Mutations in a minibinder against a putative methyltransferase

The target was a putative methyltransferase from Microlunatus phosphovorus.

Target sequence: MAAAMTLIEQRQTDRLVHLYDTFAGMTASTDIDTRCEDGTPASSLLTGSEAEEYLSVADLSTVKENLRTTGYPESRLTYHVGPVECTASVNPPATISYLRLDMDLYEPTLHALQTFYPLLQTGGILIVDDYGWWEGARAATNEYFTSIGQHPFMARLAETRVIVKPGAE

Starting binder: GRDWDDIDDALEFMFEQILDSKDREDRNAALRFAFRALREIFEGKGMDDEETYQMIQQLLLRAAAEKFNDGDGGPSKDRDIVIIS

A model of the two together, with the target as the first chain:
């Protein structure tokens, strides 16, 4: 992944990297039903042989192999497999310095902001990659900040928006 | 001049204003300045817009990984990188 290559090039390999993704190219509807129903993160479901049948092993295996070839320490990578609505509340990171959202849809984007933006440190970086491309991501982002009474500056990098988290006033 | 020094100066100024200023417009001005400066540096190297935006995002990840919020006085914790797709 590009993030791991950046961290290696900058010799920043001591950071924990949390990767949230369904990792399920072909079984997303089945994954949504299962993970949302019991609230268990998909990573817990993926420890058995049955989980391998429900997920595209090539998609997750491909991501793991790509990250392994970068040389980023495996002990610093955590994979949260499943819809973020199901995985976000289970063992979240305590403090975040960089939060990248690359989801097209309104509900996962809003849920991720509601869960993770409060954990982002002052001066931390939020990137909403599809803000300009997808109405769902844009609406969720605007609604979230309105809901907390904020209208932060958004640096425009084409369709991507970058927010540097302001301090409390 | 020293492009990496200029990049580091712009980012440092941005974070100083974000962390220390209570004036919303001063913080926003620092953000506008920093992102404009970064764009001009990479455009000066002949990069097109896509290359420039990718490089800016890489710099932001580097900055977040290195030094953000070290001095907030809270408990010492890892400052994690979270990517949600």
């Amino acid at each position: 992944m590009a993030a791991a290559m950046t961290l290696i090039e900058q010799r920043q390999t001591d950071r924990l990297v949390h990767l949230y993704d369904t990792f399920a190219g072909m079984t997303a509807s089945t994954d949504i039903d299962t993970r949302c129903e019991d609230g268990t993160p998909a990573s817990s479901l993926l420890t058995g042989s049955e989980a391998e049948e429900y997920l595209s092993v090539a998609d997750l295996s491909t991501v793991k192999e790509n990250l392994r070839t970068t040389g980023y320490p495996e002990s610093r990578l955590t994979y949260h497999v499943g819809p973020v609505e199901c995985t976000a509340s289970v063992n979240p990171p305590a403090t975040i310095s960089y939060l990248r959202l690359d989801m097209d849809l309104y509900e996962p984007t809003l849920h991720a902001l509601q869960t993770f933006y409060p954990l982002l440190q002052t001066g931390g970086i939020l990137i909403v990659d599809d803000y300009g491309w997808w109405e769902g991501a844009r609406a969720a982002t605007n609604e979230y900040f309105t809901s907390i009474g904020q209208h932060p500056f958004m640096a425009r990098l084409a369709e991507t928006r970058v927010i540097v988290k302001p301090g409390a006033e | 001049g020293r492009d990496w020094d200029d990049i580091d100066d712009a980012l440092e100024f941005m974070f100083e204003q974000i962390l220390d200023s209570k004036d919303r417009e001063d913080r926003n001005a620092a953000l506008r300045f920093a992102f404009r400066a970064l764009r001009e540096i990479f455009e000066g190297k002949g990069m097109d817009d896509e290359e420039t935006y990718q490089m800016i995002q890489q710099l932001l990840l580097r900055a977040a990984a290195e030094k953000f919020n070290d001095g907030d006085g809270g408990p010492s914790k890892d400052r994690d990188i979270v990517i949600i797709s």

None of these binders was made or assayed, and every structure and outcome is a computed prediction.

1. The first trial combined Y53L and A65Y in the binder's third helix. Tyr53 lay against target Leu157 and Ala158, while Ala65 touched target Gln12 and made a backbone hydrogen bond to Arg15. Modeling suggested that the binder lost much of its affinity, so the starting design remained the parent. Leu53 met target Leu157 and Thr160, and Tyr65 gained a hydrogen bond to target Asp14. These contacts do not explain the loss.

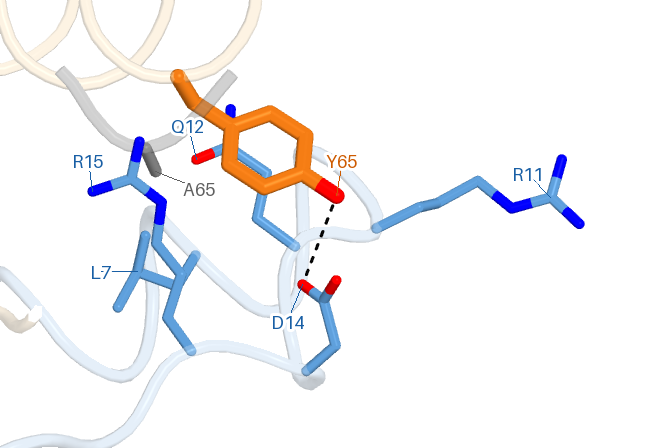
A65Y, with the old side chain gray, the new one orange, and target residues including Gln12, Asp14 and Arg15 blue. Only one of the repeated predictions is pictured each time, with dashes for its possible hydrogen bonds; the discussion ignores those that don't recur across predictions.

2. Y53V replaced the same tyrosine, and N69E changed a loop residue with no lasting target contact. The variant was expected to surpass the parent in binding, and it became the new parent. Val53 kept hold of target Leu157, Glu69 grazed target Arg15, and binder Gln57 gained a hydrogen bond to target Asp129. A compact hydrophobe at 53 or an acid near the arginine may have helped.

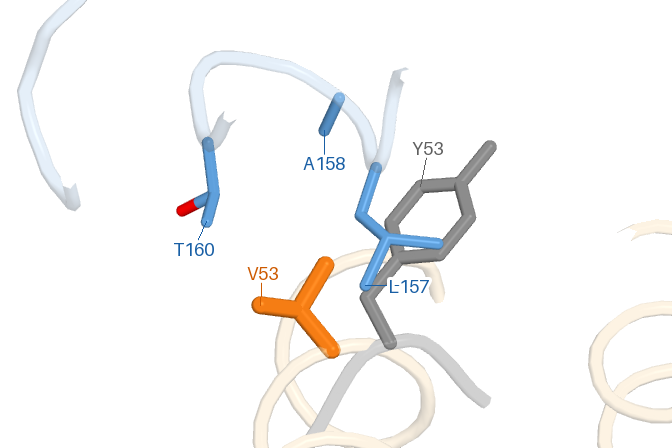
Y53V beside target Leu157, Ala158 and Thr160.

3. I56V shortened a third-helix residue resting on target Leu157, and S85N changed the terminal residue, whose backbone paired with target Tyr20. This variant was predicted to bind more weakly than the parent. Both contacts survived and Asn85 hydrogen-bonded to target Asp21, but binder Gln57 lost its bond to target Arg100. The new terminal bond perhaps could not offset poorer seating of the helix.

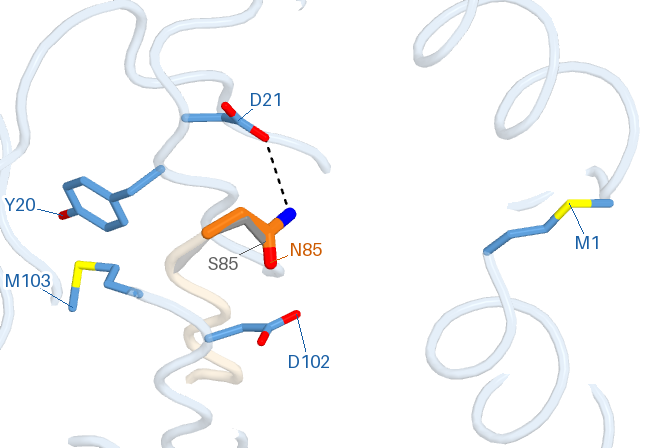
S85N near target Tyr20, Asp21 and Asp102.

4. V53I enlarged the side chain on target Leu157, and I84W replaced a residue of the binder's strand nestled among target Tyr20, Val84, Leu101, Met103 and Phe116. Relative to the parent, the pair greatly weakened the modeled association. Both new residues kept the same partners, so the cause is not evident, though an indole may be too bulky for that hydrophobic pocket.

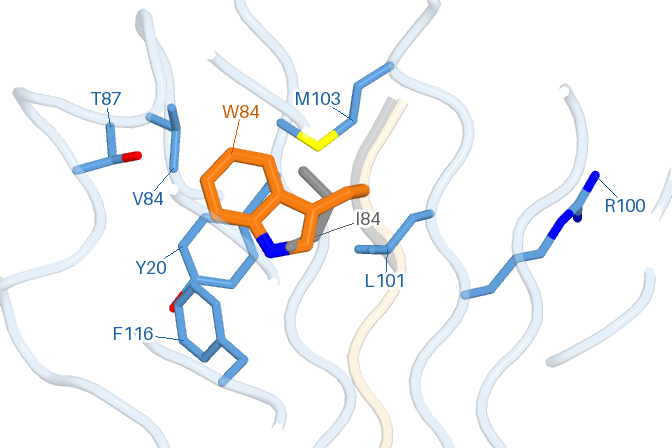
I84W among target Tyr20, Val84, Leu101, Met103 and Phe116.

5. I84V trimmed that pocket residue, and S85N again changed the terminus beside target Tyr20. Together they produced looser predicted binding than the parent's. The valine reached the same pocket walls, but probably filled the space less well. Asn85 again bonded to target Asp21 while binder Gln57 released target Arg100, so the asparagine may share responsibility.

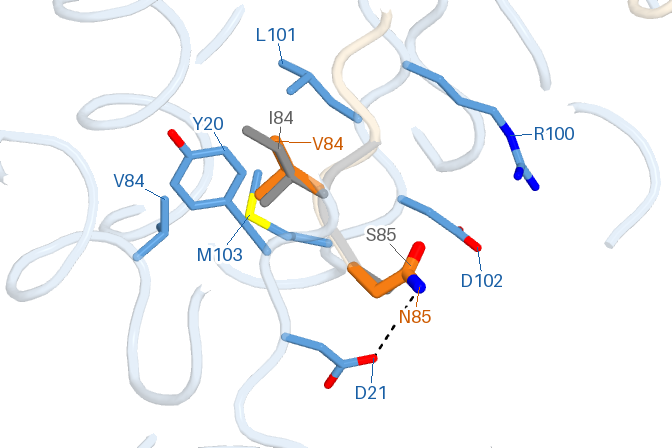
I84V and S85N with target Tyr20, Asp21, Leu101 and Met103.

6. D80R accompanied another terminal mutation, S85I. In the strand, Asp80 hydrogen-bonded to target His18 and paired its backbone with target Thr95 and Ser97. With these mutations, the computed complex weakened sharply. Arg80 and Ile85 only brushed the target, and the backbone bonds at binder positions 79, 80 and 85 disappeared, suggesting that the strand had loosened at both ends.

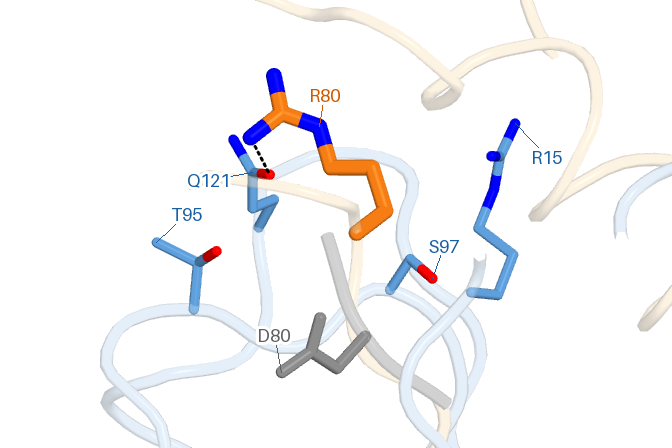
D80R near target Arg15, Thr95 and Ser97, with the old binder laid onto the new pose.

7. R62K and D78E both preserved charge. Arg62, in the third helix, skimmed target Gln12, and Asp78, in the loop before the strand, skimmed target Ala94 and Thr95. Modeling suggested that the binder roughly retained its affinity, and the parent was kept. Lys62 found no stable partner and Glu78 lightly touched target Arg15 and Thr95, consistent with peripheral positions tolerating conservative changes.

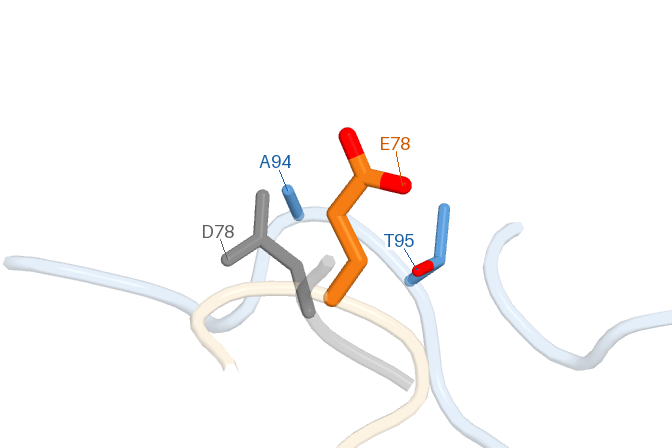
D78E beside target Ala94 and Thr95.

8. L60V shortened a third-helix leucine lying on target Ile125 and Val162, and D78P put proline at the loop position near target Thr95. The variant was expected to fall far short of the parent in binding. Val60 no longer reached target Val162, although Pro78 gained a backbone bond to target Thr95. Lost hydrophobic packing or a stiffened approach to the strand could account for this.

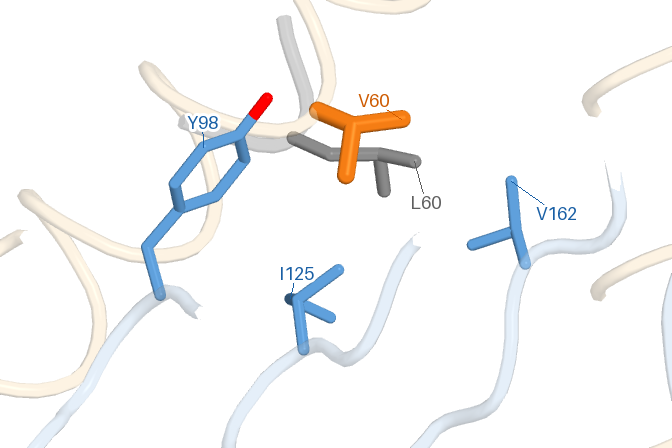
L60V with target Tyr98, Ile125 and Val162.

9. L61Q made a third-helix contact with target Leu7 and Tyr98 polar, while S85F enlarged the terminus at target Tyr20. Predicted binding was much weaker than the parent's. Gln61 held no lasting contact, and Phe85 lay against target Met1, Asp21 and Asp102. The binder shifted, its first helix losing target Thr122 and Val164. Removing a hydrophobic anchor or adding a terminal ring may have unsettled the pose.

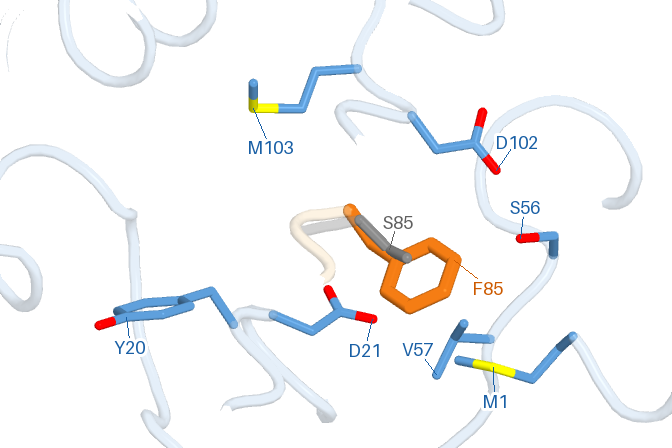
S85F near target Met1, Tyr20, Asp21 and Asp102.

10. R79K and I84N both altered the strand. Arg79 leaned on target Gln121, close to the like charge of target Arg15, and Ile84 occupied the hydrophobic pocket. Relative to the parent, the mutations weakened the predicted association. Lys79 kept its backbone bonds but left target Gln121, and Asn84 lost target Val84 and Phe116. A small amide probably suits that greasy pocket poorly.

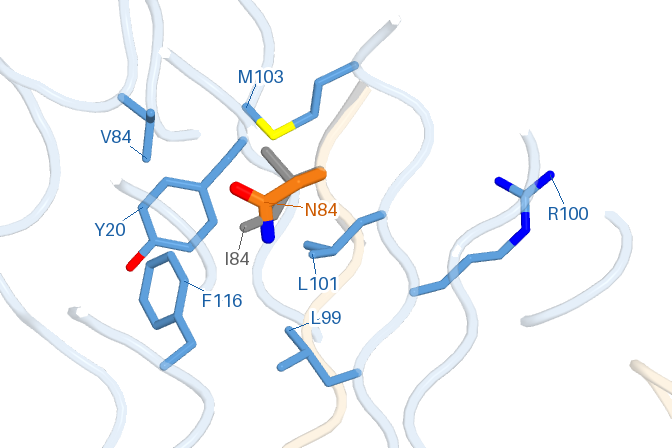
I84N among target Tyr20, Val84, Leu101 and Phe116.

11. L61P and F68Y fell in the third helix, where Leu61 contacted target Leu7 and Tyr98, and Phe68 covered target Gly123 and Gly124. The pair produced looser modeled binding than the parent's. Pro61 made no sustained contact, Tyr68 only grazed target Gln121 and Thr122, and the other helices lost contacts too. Proline may have distorted the helix, or the added hydroxyl displaced the ring.

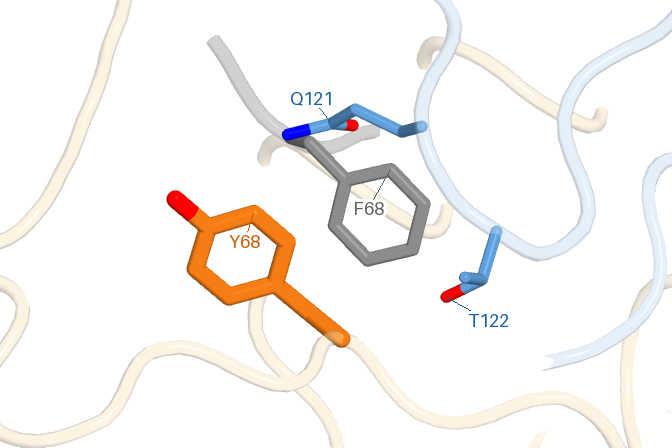
F68Y near target Gln121 and Thr122, with the old binder superposed on the new pose.

12. F35Y added a hydroxyl to a second-helix ring seated on target Ala155, Leu157 and Val162, and D78N neutralized the loop residue near target Thr95. Owing to these mutations, the computed complex weakened greatly. Of that patch, Tyr35 retained only Leu157, while Asn78 gained a backbone bond to target Thr95. The cost of burying a hydroxyl on a nonpolar surface is a plausible cause, though it was not isolated.

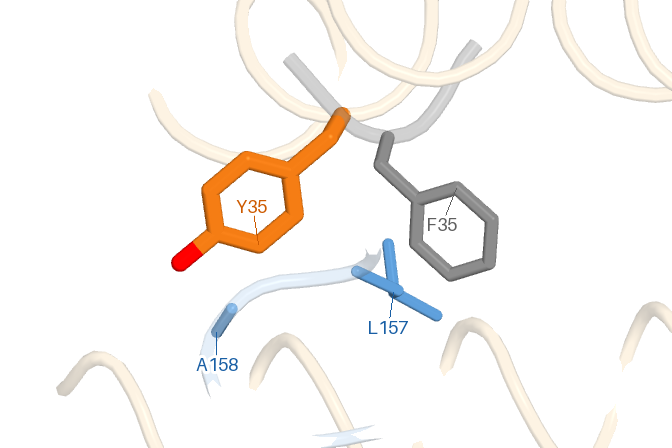
F35Y beside target Leu157 and Ala158, with the old binder laid onto the new pose.

13. A64V enlarged a third-helix residue touching target Ser97, and R79Q removed the strand's positive charge near target Arg15 and Gln121. Modeling suggested that the binder gained affinity, and this variant became the parent. Val64 now also reached target Tyr98 and Ile125. Gln79 kept the backbone bonds to target Arg15 and Ser97 and hydrogen-bonded to Gln121. Fuller packing, the new bond and relief of repulsion may all have contributed.

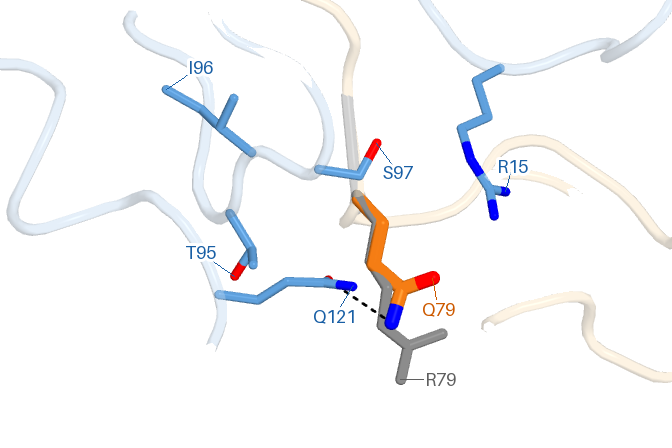
R79Q among target Arg15, Thr95, Ser97 and Gln121.

14. N28D and R39N changed the second helix, where Asn28 touched target Phe153, and Arg39 lay along target Leu157 and bonded to the backbone of Arg156. The variant was expected to bind far less well than the parent. Asp28 stayed on the ring, but Asn39 scarcely reached either partner. Asparagine was probably too short, and a charge against the aromatic ring may have added a penalty.

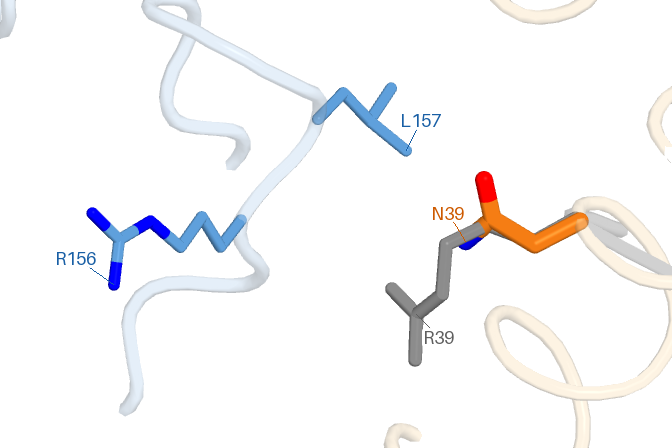
R39N beside target Arg156 and Leu157.

15. Q58D altered a third-helix residue lying on target Thr6 and Leu7. V82Q altered a strand residue enclosed by target His18, Tyr20, Pro93, Ile96 and Leu99. The variant was predicted to show weaker binding than the parent. Asp58 made only glancing contact, and Gln82 lost target Tyr20 while preserving its backbone pairing. Both sites probably disfavored the added polarity.

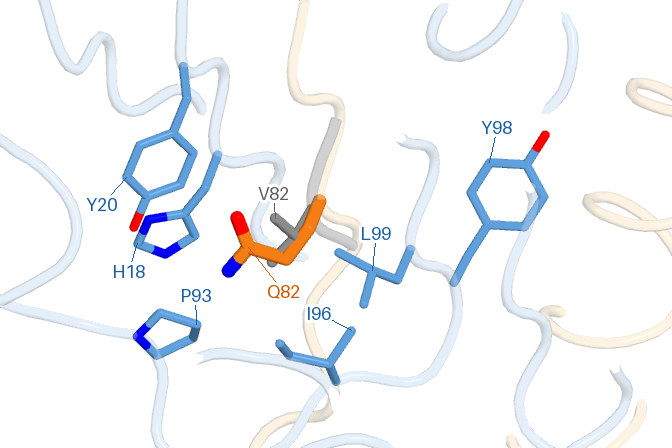
V82Q among target His18, Tyr20, Pro93, Ile96 and Leu99.

16. R24N changed a second-helix residue that just reached target His151, and V82K placed a charge at the enclosed strand position. Relative to the parent, they markedly weakened the modeled association. Asn24 had no stable contact, and Lys82 reached target Phe116 but lost His18, Pro93 and Leu99. As with glutamine, the likely difficulty was a polar group in a largely hydrophobic site.

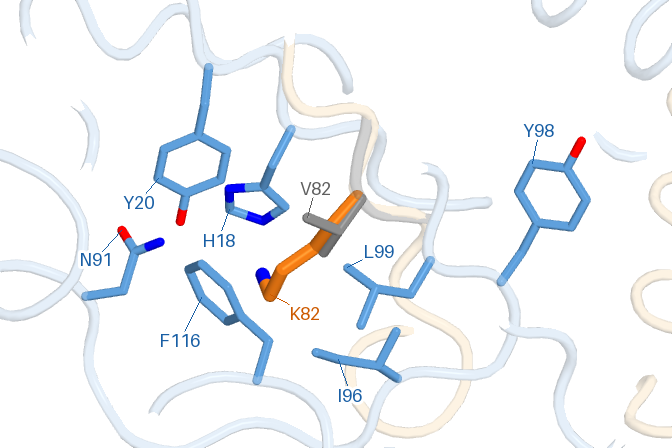
V82K with target His18, Tyr20, Ile96 and Phe116.

17. F68M replaced the ring now lying on target Gln121 and Gly123, and K77W changed a loop residue with no regular partner. They produced looser predicted binding than the parent's. Met68 kept only target Gly123, Trp77 remained unengaged, and binder Gln57 lost its bond to target Arg100. A plain phenyl ring may cover this glycine-containing loop better than a flexible chain does.

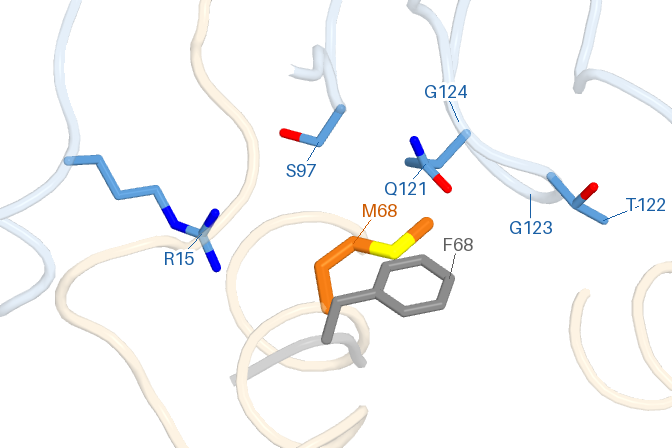
F68M near target Gln121, Thr122, Gly123 and Gly124.

18. F35L removed the ring spanning target Ala155, Leu157, Val162 and Val164, and Q79N shortened the side chain bonded to target Gln121. With both mutations, the computed complex weakened. Leu35 touched only target Val162, and Asn79 exchanged target Gln121 for hydrogen bonds with Thr95. Each replacement probably lacked the reach of the original.

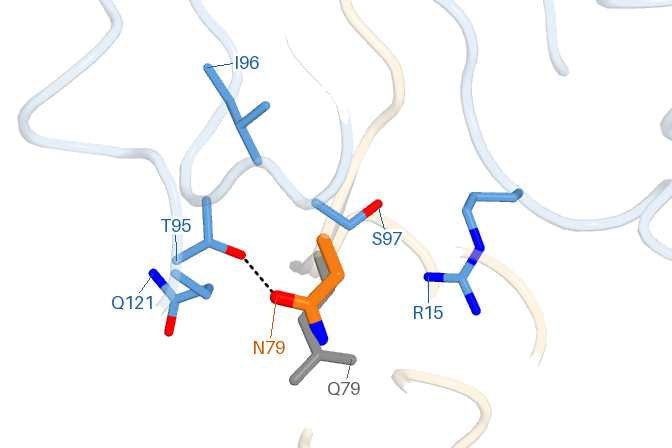
Q79N among target Arg15, Thr95, Ser97 and Gln121.

The best design came from trial 13 and carried Y53V, A64V, N69E and R79Q. It was predicted to bind better than the starting binder, with a confidently modeled interface.

Final binder: GRDWDDIDDALEFMFEQILDSKDREDRNAALRFAFRALREIFEGKGMDDEETVQMIQQLLLRAVAEKFEDGDGGPSKDQDIVIIS

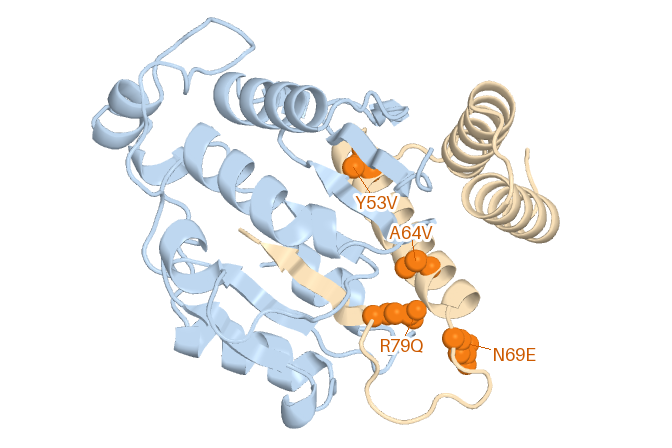
The final complex, with the target pale blue, the binder pale orange, and side chains that differ from the start as orange spheres.

The predictions favor a binder whose strand, positions 79 to 84, pairs its backbone with the target segments around His18 and Tyr98. Along it they favor glutamine at 79, neutral and long enough to bond to target Gln121, aspartate at 80 for target His18, and branched hydrophobes of fitting size, valine at 82 and isoleucine at 84.

On the binder's helices, they favor phenylalanine at 35 and 68, leucine at 60 and 61, and valine at 53 and 64 to cover the adjoining, largely nonpolar surface, with Arg39 and Gln57 supplying hydrogen bonds. Binder positions 62 and 78 tolerated conservative changes.

The predictions argue against polar side chains at binder positions 61, 82 and 84, resizing Ile84, reversing the charge at 80, shortening Arg39 or Leu60, hydroxylating Phe35 or Phe68, introducing proline at 61 or 78, and enlarging Ala65 or Ser85. Because the mutations always came in pairs, each single-position preference remains an inference.